# Minibinder substitutions against a DUF4143 domain-containing protein

The target was a DUF4143 domain-containing protein from Hyphomicrobiales.

Target sequence: MSPEDLVRFFHQRRFPLTDEKYLQTRIEEVFTAEGIAFEREVRLSSKDIIDFIVDGDIGIEVKIKGGKRNIYDQVSRYCAHDRIKSVVLLTAVSMGFPPEIDGKSCYVASLGRGWL

Starting binder sequence: MTLAEFLADPEYREELLEFFEELKRENPDPFGKYEEDARLIGVALDPSASDAEVRRAVIKLVHYLEVYDPDSPFVRRLLQ

A model of the two together, with the target as the first chain:
């Protein structure tokens, strides 16, 4: 599964937007039902825990809200880890994002898209 | 314009810094959310900073611009 496939996967589905922990639980359930290989709440270092890793090297970070630079800073820290080859930011925050950080491709999937 | 071209041209760096100053004037920051921007600008202008330190600071400032206003004509020109 590619990062582009994951973005399309997220855009085709409706997810609850009221609580980040509940949203992550729904994503876990959907990944399991679809047979997508993933790990949840993966510790990359003493300070860095990423919400999901798909197929062993695609990081996923989920953000319903938050400051744009804080979101960038967090994803940038994940991109520094050799285990991560690309990152999909799944977010309801209206923001831009650089397409690459530290040689790792970055993708943005919009959380609100399935409700339209 | 590539990032390498940006780093070689101080006029583009000056334009970046003017954009951040304008952003701060238009969006008052009573809680210090622009403190990291100010720190990075300080590094980028420090004559004792290494080329690598300046490069990392400028890259991060450019990324912040993309995050805040990806549709800005300045961002589009900078990242062509």
């Amino acid at each position: 599964m590619s990062p582009e496939d994951l973005v399309r996967f997220f855009h085709q589905r409706r997810f609850p937007l009221t609580d980040e922990k509940y949203l992550q639980t729904r994503i876990e359930e959907v990944f399991t039902a679809e047979g997508i290989a993933f790990e949840r709440e993966v510790r990359l270092s003493s300070k860095d825990i990423i919400d999901f890793i798909v197929d062993g090297d695609i990081g996923i970070e989920v953000k319903i809200k938050g400051g744009k630079r804080n979101i960038y800073d967090q994803v940038s820290r994940y991109c520094a880890h050799d285990r991560i080859k690309s990152v999909v930011l799944l977010t309801a925050v209206s923001m831009g994002f650089p397409p690459e950080i530290d040689g790792k491709s970055c993708y943005v999937a919009s959380l609100g898209r399935g409700w339209l | 314009m590539t990032l390498a071209e940006f780093l070689a041209d101080p006029e583009y760096r000056e334009e970046l810094l003017e954009f951040f100053e304008e952003l701060k004037r238009e969006n008052p920051d009573p809680f210090g959310k622009y403190e990291e921007d100010a720190r990075l600008i300080g590094v980028a202008l420090d004559p004792s900073a290494s080329d690598a330190e300046v490069r990392r600071a400028v890259i991060k400032l450019v990324h912040y611009l993309e995050v805040y206003d990806p549709d800005s004509p300045f961002v589009r020109r900078l990242l062509q």

All structures and effects on binding were computed rather than measured.

## Helix 4 opposite target Lys68 and Arg69

Round 1 put leucine in place of binder Val67, which lay against target Lys68, Tyr72, Met95 and Phe97 and shared a backbone hydrogen bond with Gly96. The substitution appeared neutral for predicted binding, and the parent sequence kept valine. Leucine preserved the hydrogen bond and traded target Met95 for Arg69, suggesting room for a slightly larger aliphatic side chain.

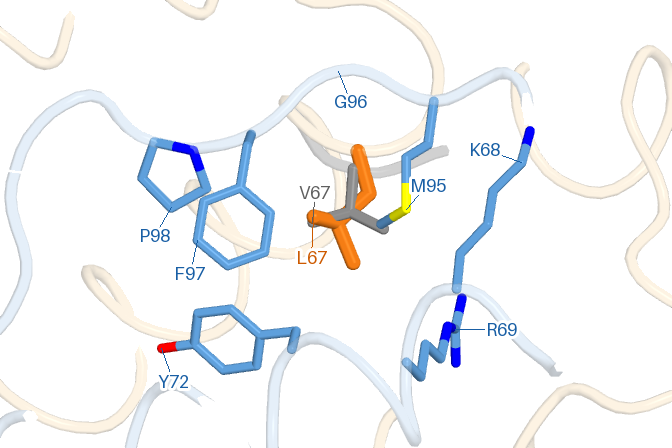
Leucine (orange) in place of Val67 (gray), with target residues in blue, including Tyr72, Met95 and Phe97. Dashes in these pictures mark polar contacts in a single prediction; a bond that most other predictions lack is treated as absent in the text.

Round 2 tried glutamate in place of Tyr68, which rested against target Arg69 and hydrogen-bonded to it. There was reason to expect stronger binding, and the variant became the parent sequence. Glu68 touched target Lys68 and formed a salt bridge with Arg69, while binder Val67 added packing against target Gly96. A negative charge probably suited this basic patch.

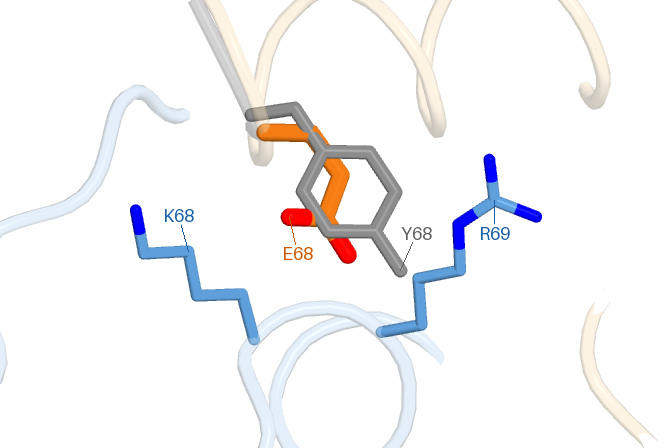
Glutamate in place of Tyr68, with target Lys68 and Arg69.

Round 3 put arginine in place of Glu68, the new partner of target Arg69. The modelled complex was far less stable, and glutamate stayed. No reliable binding pose emerged, plausibly because the two basic target residues repelled another positive charge.

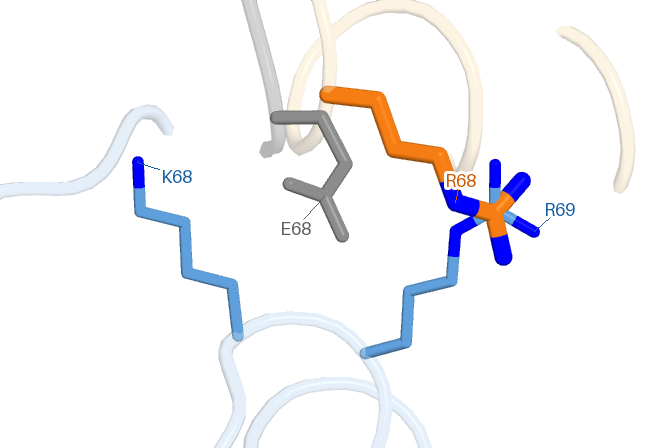
Arginine in place of Glu68, overlaid on the parent pose with target Lys68 and Arg69.

## The loop at binder position 33

Round 4 tested tyrosine in place of Lys33, which had no consistent target contact in the parent sequence. This variant was predicted to bind more loosely and was dropped. Tyr33 only grazed target Arg69, so the contacts did not explain the decline.

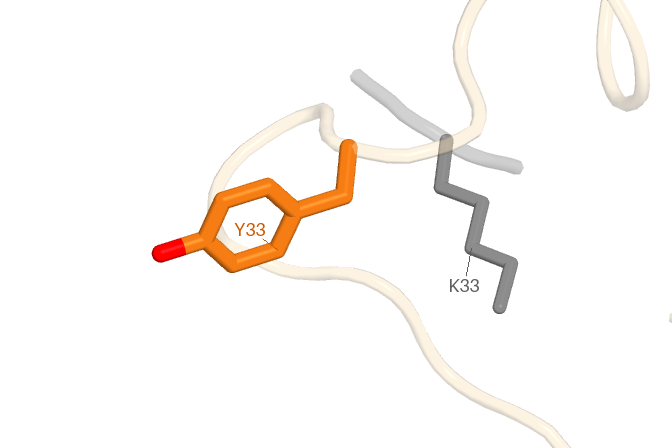
Tyrosine in place of Lys33, with the parent binder overlaid on the variant's pose.

## Helix 4 opposite target Tyr72 and Pro98

Round 5 put aspartate in place of Glu66, which leaned on target Phe97 and Pro98. The substitution appeared to compromise predicted binding and was not kept. Asp66 merely brushed target Gly96, Phe97 and Pro98. Its charge may have sat poorly beside this nonpolar loop, and aspartate also tends to destabilize helices.

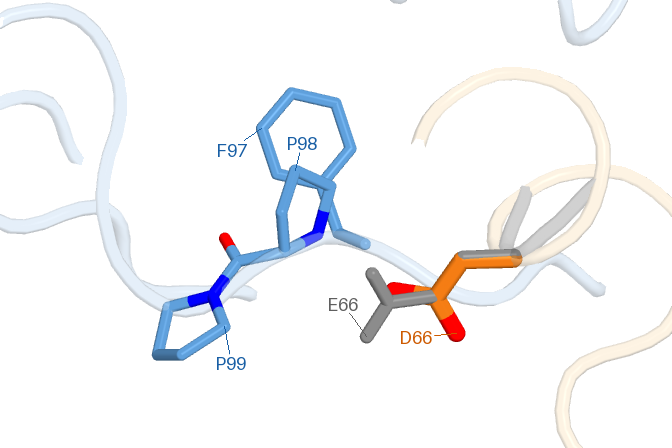
Aspartate in place of Glu66, with target Phe97, Pro98 and Pro99.

Round 6 tried phenylalanine in place of His63, which hydrogen-bonded to target Tyr72 and touched both it and Pro98. Much weaker binding was expected, so histidine remained. The variant could not be placed reliably on the target, perhaps because phenylalanine lacks the ring nitrogens needed for that bond.

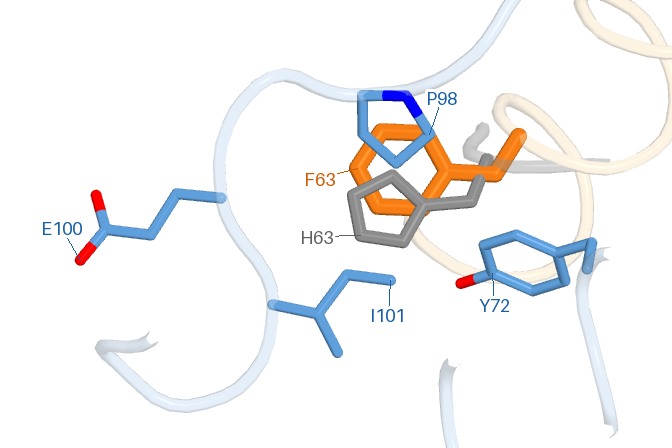
Phenylalanine in place of His63, with target Tyr72, Pro98 and Ile101.

## Helix 2, behind the interface

Round 7 put isoleucine in place of Phe20, which made no lasting contact with the target. The computed complex was far more stable, and Ile20 joined Glu68 in the parent sequence. Isoleucine made no lasting contact either. An effect on the binder's own packing was possible, but the contacts left the gain unexplained.

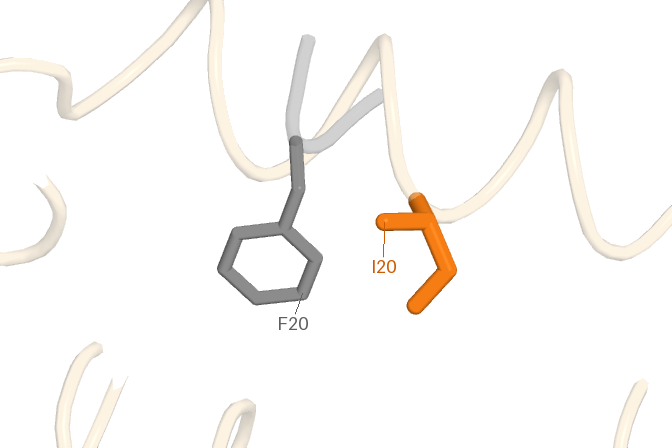
Isoleucine in place of Phe20, with the parent binder overlaid on the variant's pose.

## Polar contacts with target Tyr72 and Asp73

Round 8 tested methionine in place of Lys60, which lay along target Tyr72 and formed a salt bridge with Asp73. The variant was predicted to bind far more loosely and was set aside. Met60 hardly reached Tyr72, and binder Glu66 and Val67 lost packing against target Phe97 and Gly96, respectively. Methionine approaches lysine in length, so the missing charge was the likely cause.

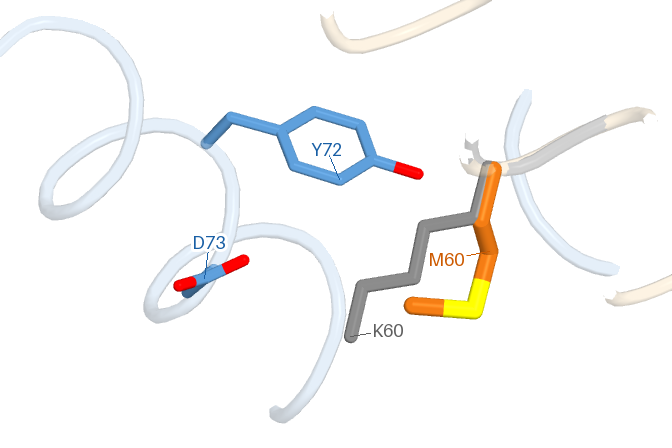
Methionine in place of Lys60, with target Tyr72 and Asp73.

Round 9 put tyrosine in place of His63, still touching target Pro98 and hydrogen-bonded to Tyr72. This appeared to compromise predicted binding severely, and the parent sequence stood. Tyr63 touched both residues but lacked the hydrogen bond. Binder Lys60 left target Tyr72, while binder Val67 picked up target Arg69. The larger ring apparently could not reproduce histidine's bonding geometry.

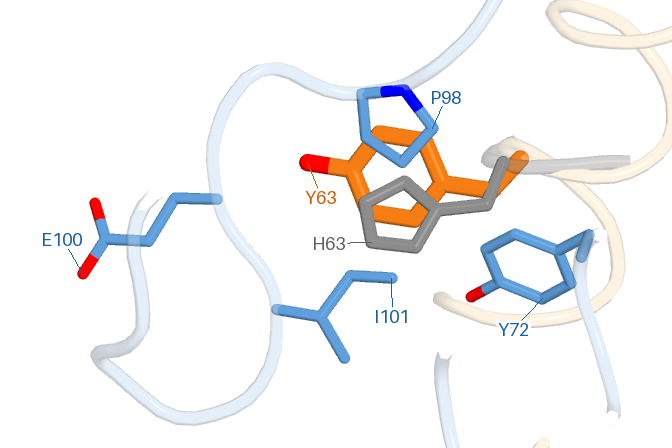
Tyrosine in place of His63, with target Tyr72, Pro98 and Ile101.

## The end of helix 4 and the adjoining loop

Round 10 tried tyrosine in place of Pro70, a loop residue resting on target Gly96. There was reason to expect weaker binding, so proline was retained. Tyr70 found no steady partner, although binder Asp69 gained a hydrogen bond to the target Gly96 backbone and binder Val67 reached target Arg69. Binder Lys60 lost target Tyr72 and Asp73, and binder Glu68 lost its backbone hydrogen bond to target Lys68. Proline's rigidity may have helped align the neighbouring helix.

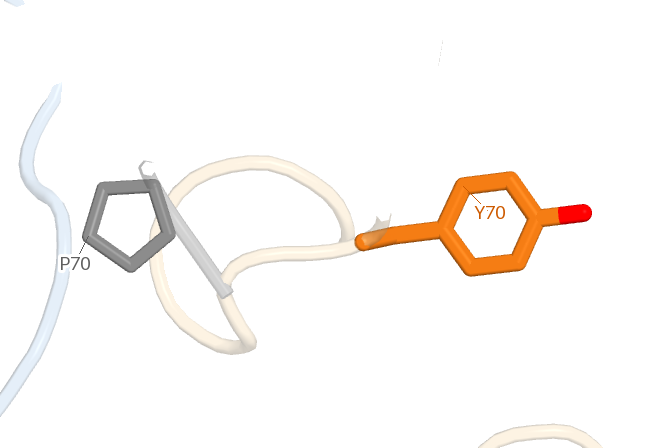
Tyrosine in place of Pro70, with the parent binder overlaid on the variant's pose.

Round 11 put aspartate in place of Glu68, which packed against target Lys68 and Arg69, with a backbone hydrogen bond to the former and a salt bridge to the latter. The modelled complex was less stable, and glutamate stayed. Asp68 kept both polar interactions but lost the packing, as did binder Val67 at target Gly96. Length therefore seemed to matter alongside charge.

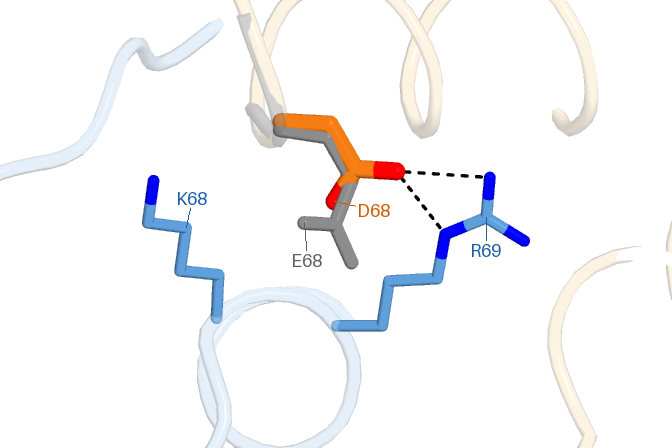
Aspartate in place of Glu68, with target Lys68 and Arg69.

## The centre of the interface

Round 12 tested lysine in place of His63, the hydrogen-bond partner of target Tyr72 and neighbour of Pro98. The variant was predicted to bind much more loosely and was discarded. It had no dependable pose, suggesting that a flexible, charged chain could not stand in for a compact polar ring.

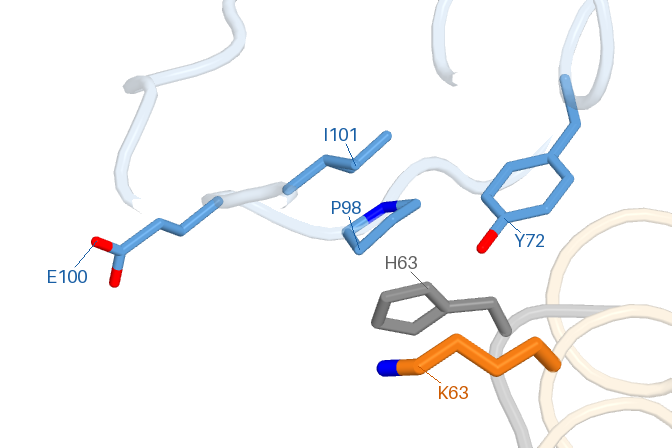
Lysine in place of His63, with target Tyr72, Pro98 and Glu100.

Round 13 put glutamate in place of Tyr64, which lay across target Arg69, Tyr72 and Asp73 and hydrogen-bonded to Asp73. Predicted binding appeared to suffer greatly, and tyrosine remained. The arrangement of the complex became uncertain. Glutamate probably sacrificed the ring's broad surface while bringing a like charge near Asp73.

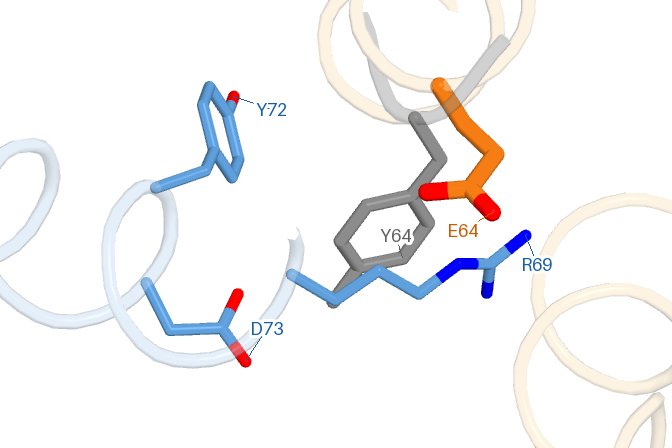
Glutamate in place of Tyr64, overlaid on the parent pose with target Arg69, Tyr72 and Asp73.

Round 14 tried arginine in place of Val67, which nestled among target Lys68, Tyr72, Met95, Gly96 and Phe97. Far weaker binding was expected, leaving the parent sequence unchanged. No convincing pose was found. A partly nonpolar site that accepted valine and leucine presumably could not house a long, charged side chain.

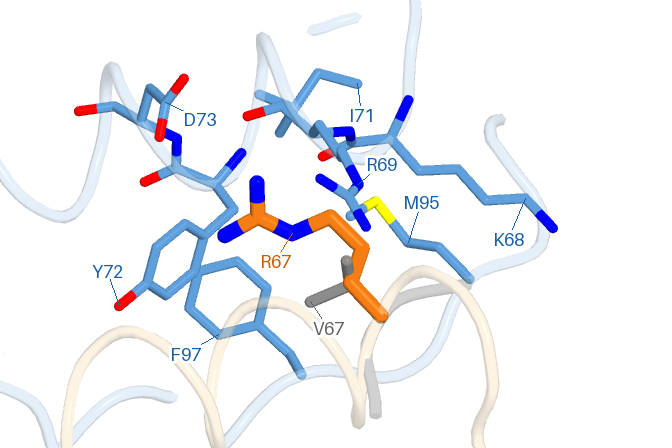
Arginine in place of Val67, overlaid on the parent pose with target Lys68, Tyr72, Met95 and Phe97.

Round 15 put leucine in place of Tyr64, whose partners were target Arg69, Tyr72 and Asp73. The computed complex was less stable, and leucine was not kept. Leu64 still touched Arg69 and Tyr72 but lost Asp73, while binder Glu66 and Val67 lost packing against target Pro98 and Gly96, respectively. Nonpolar bulk seemed to do part of tyrosine's job, without supplying its hydrogen bond.

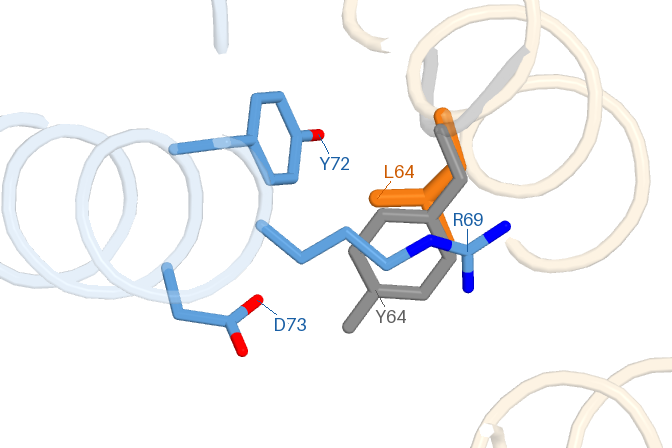
Leucine in place of Tyr64, with target Arg69, Tyr72 and Asp73.

## The flanks of binder Val67

Round 16 tested alanine in place of Glu66, which sat against target Phe97 and Pro98. With this substitution the binder was predicted to bind more tightly, and Ala66 entered the parent sequence. Alanine only skimmed the target loop, but binder Leu79 in helix 5 now met target Pro98 and Pro99. Binder Glu68 lost its backbone hydrogen bond to target Lys68. Since aspartate had fared worse, the benefit may have come from being uncharged and helix-friendly as well as small.

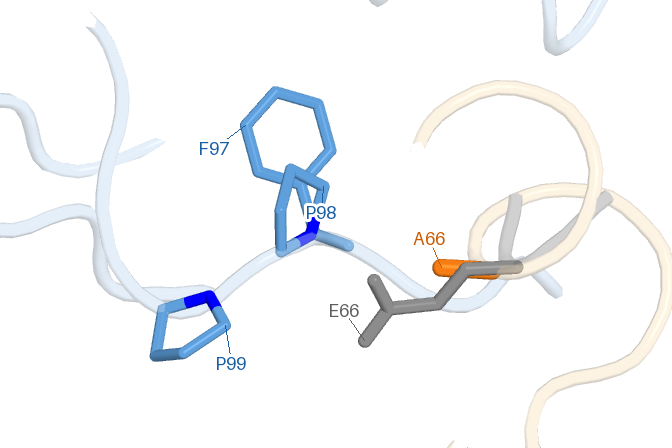
Alanine in place of Glu66, with target Phe97, Pro98 and Pro99.

Round 17 put tyrosine in place of Glu68, which still formed its salt bridge with target Arg69. This appeared to compromise predicted binding heavily, so glutamate was retained. Tyr68 lay against target Lys68 and Arg69 with no salt bridge. Binder Ala66 gained packing against target Pro98, while binder Tyr64 lost packing against target Asp73. Surface contact apparently could not replace charge pairing.

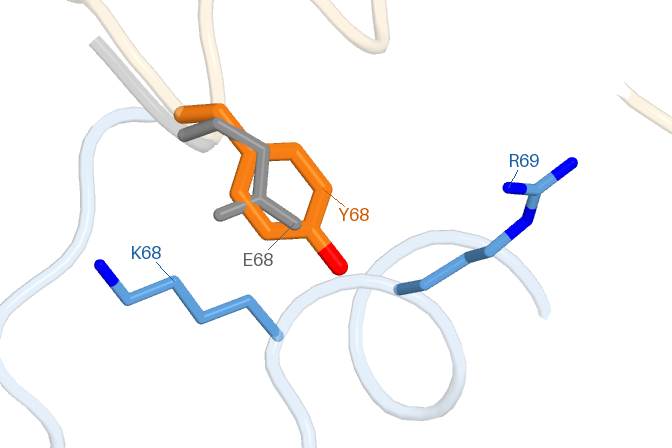
Tyrosine in place of Glu68, with target Lys68 and Arg69.

## The whole interface

The best design combined isoleucine in place of Phe20, alanine in place of Glu66 and glutamate in place of Tyr68. Its predicted binding was far better than that of the starting binder, and its interface was modelled with confidence.

Final binder sequence: MTLAEFLADPEYREELLEFIEELKRENPDPFGKYEEDARLIGVALDPSASDAEVRRAVIKLVHYLAVEDPDSPFVRRLLQ

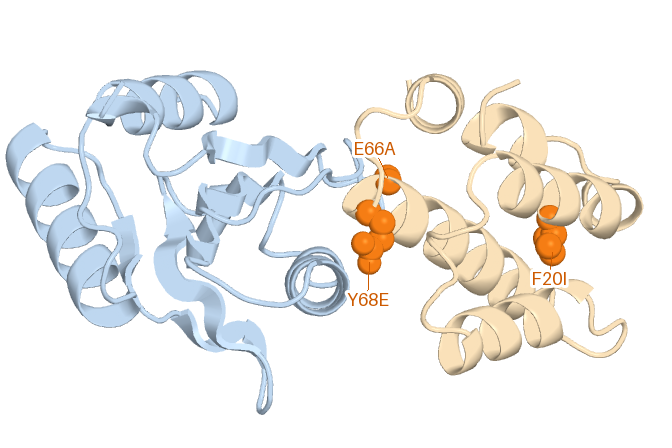
The final complex, with the target pale blue, the binder pale orange and side chains that differ from the start as orange spheres.

The predictions favored an interface carried by binder helix 4. Charges were best matched by Lys60 opposite target Asp73 and by Glu68 opposite target Arg69, which also paired with binder Asp37 from helix 3. Between them, the preferred residues were histidine at 63 to hydrogen-bond with target Tyr72, tyrosine at 64 to pack broadly and bond with target Asp73, and an aliphatic valine or leucine at 67. Along the target's Met95 to Pro99 loop, the favored design presented Ala66, Pro70 and Leu79. Ile20 and Lys33 were also preferred, for reasons the contacts did not reveal.

The predictions disfavored losing the charge at binder position 60, replacing the polar rings at 63 and 64, an acid at 66, arginine at 67 or 68, a shorter acid or tyrosine at 68, and tyrosine at 70.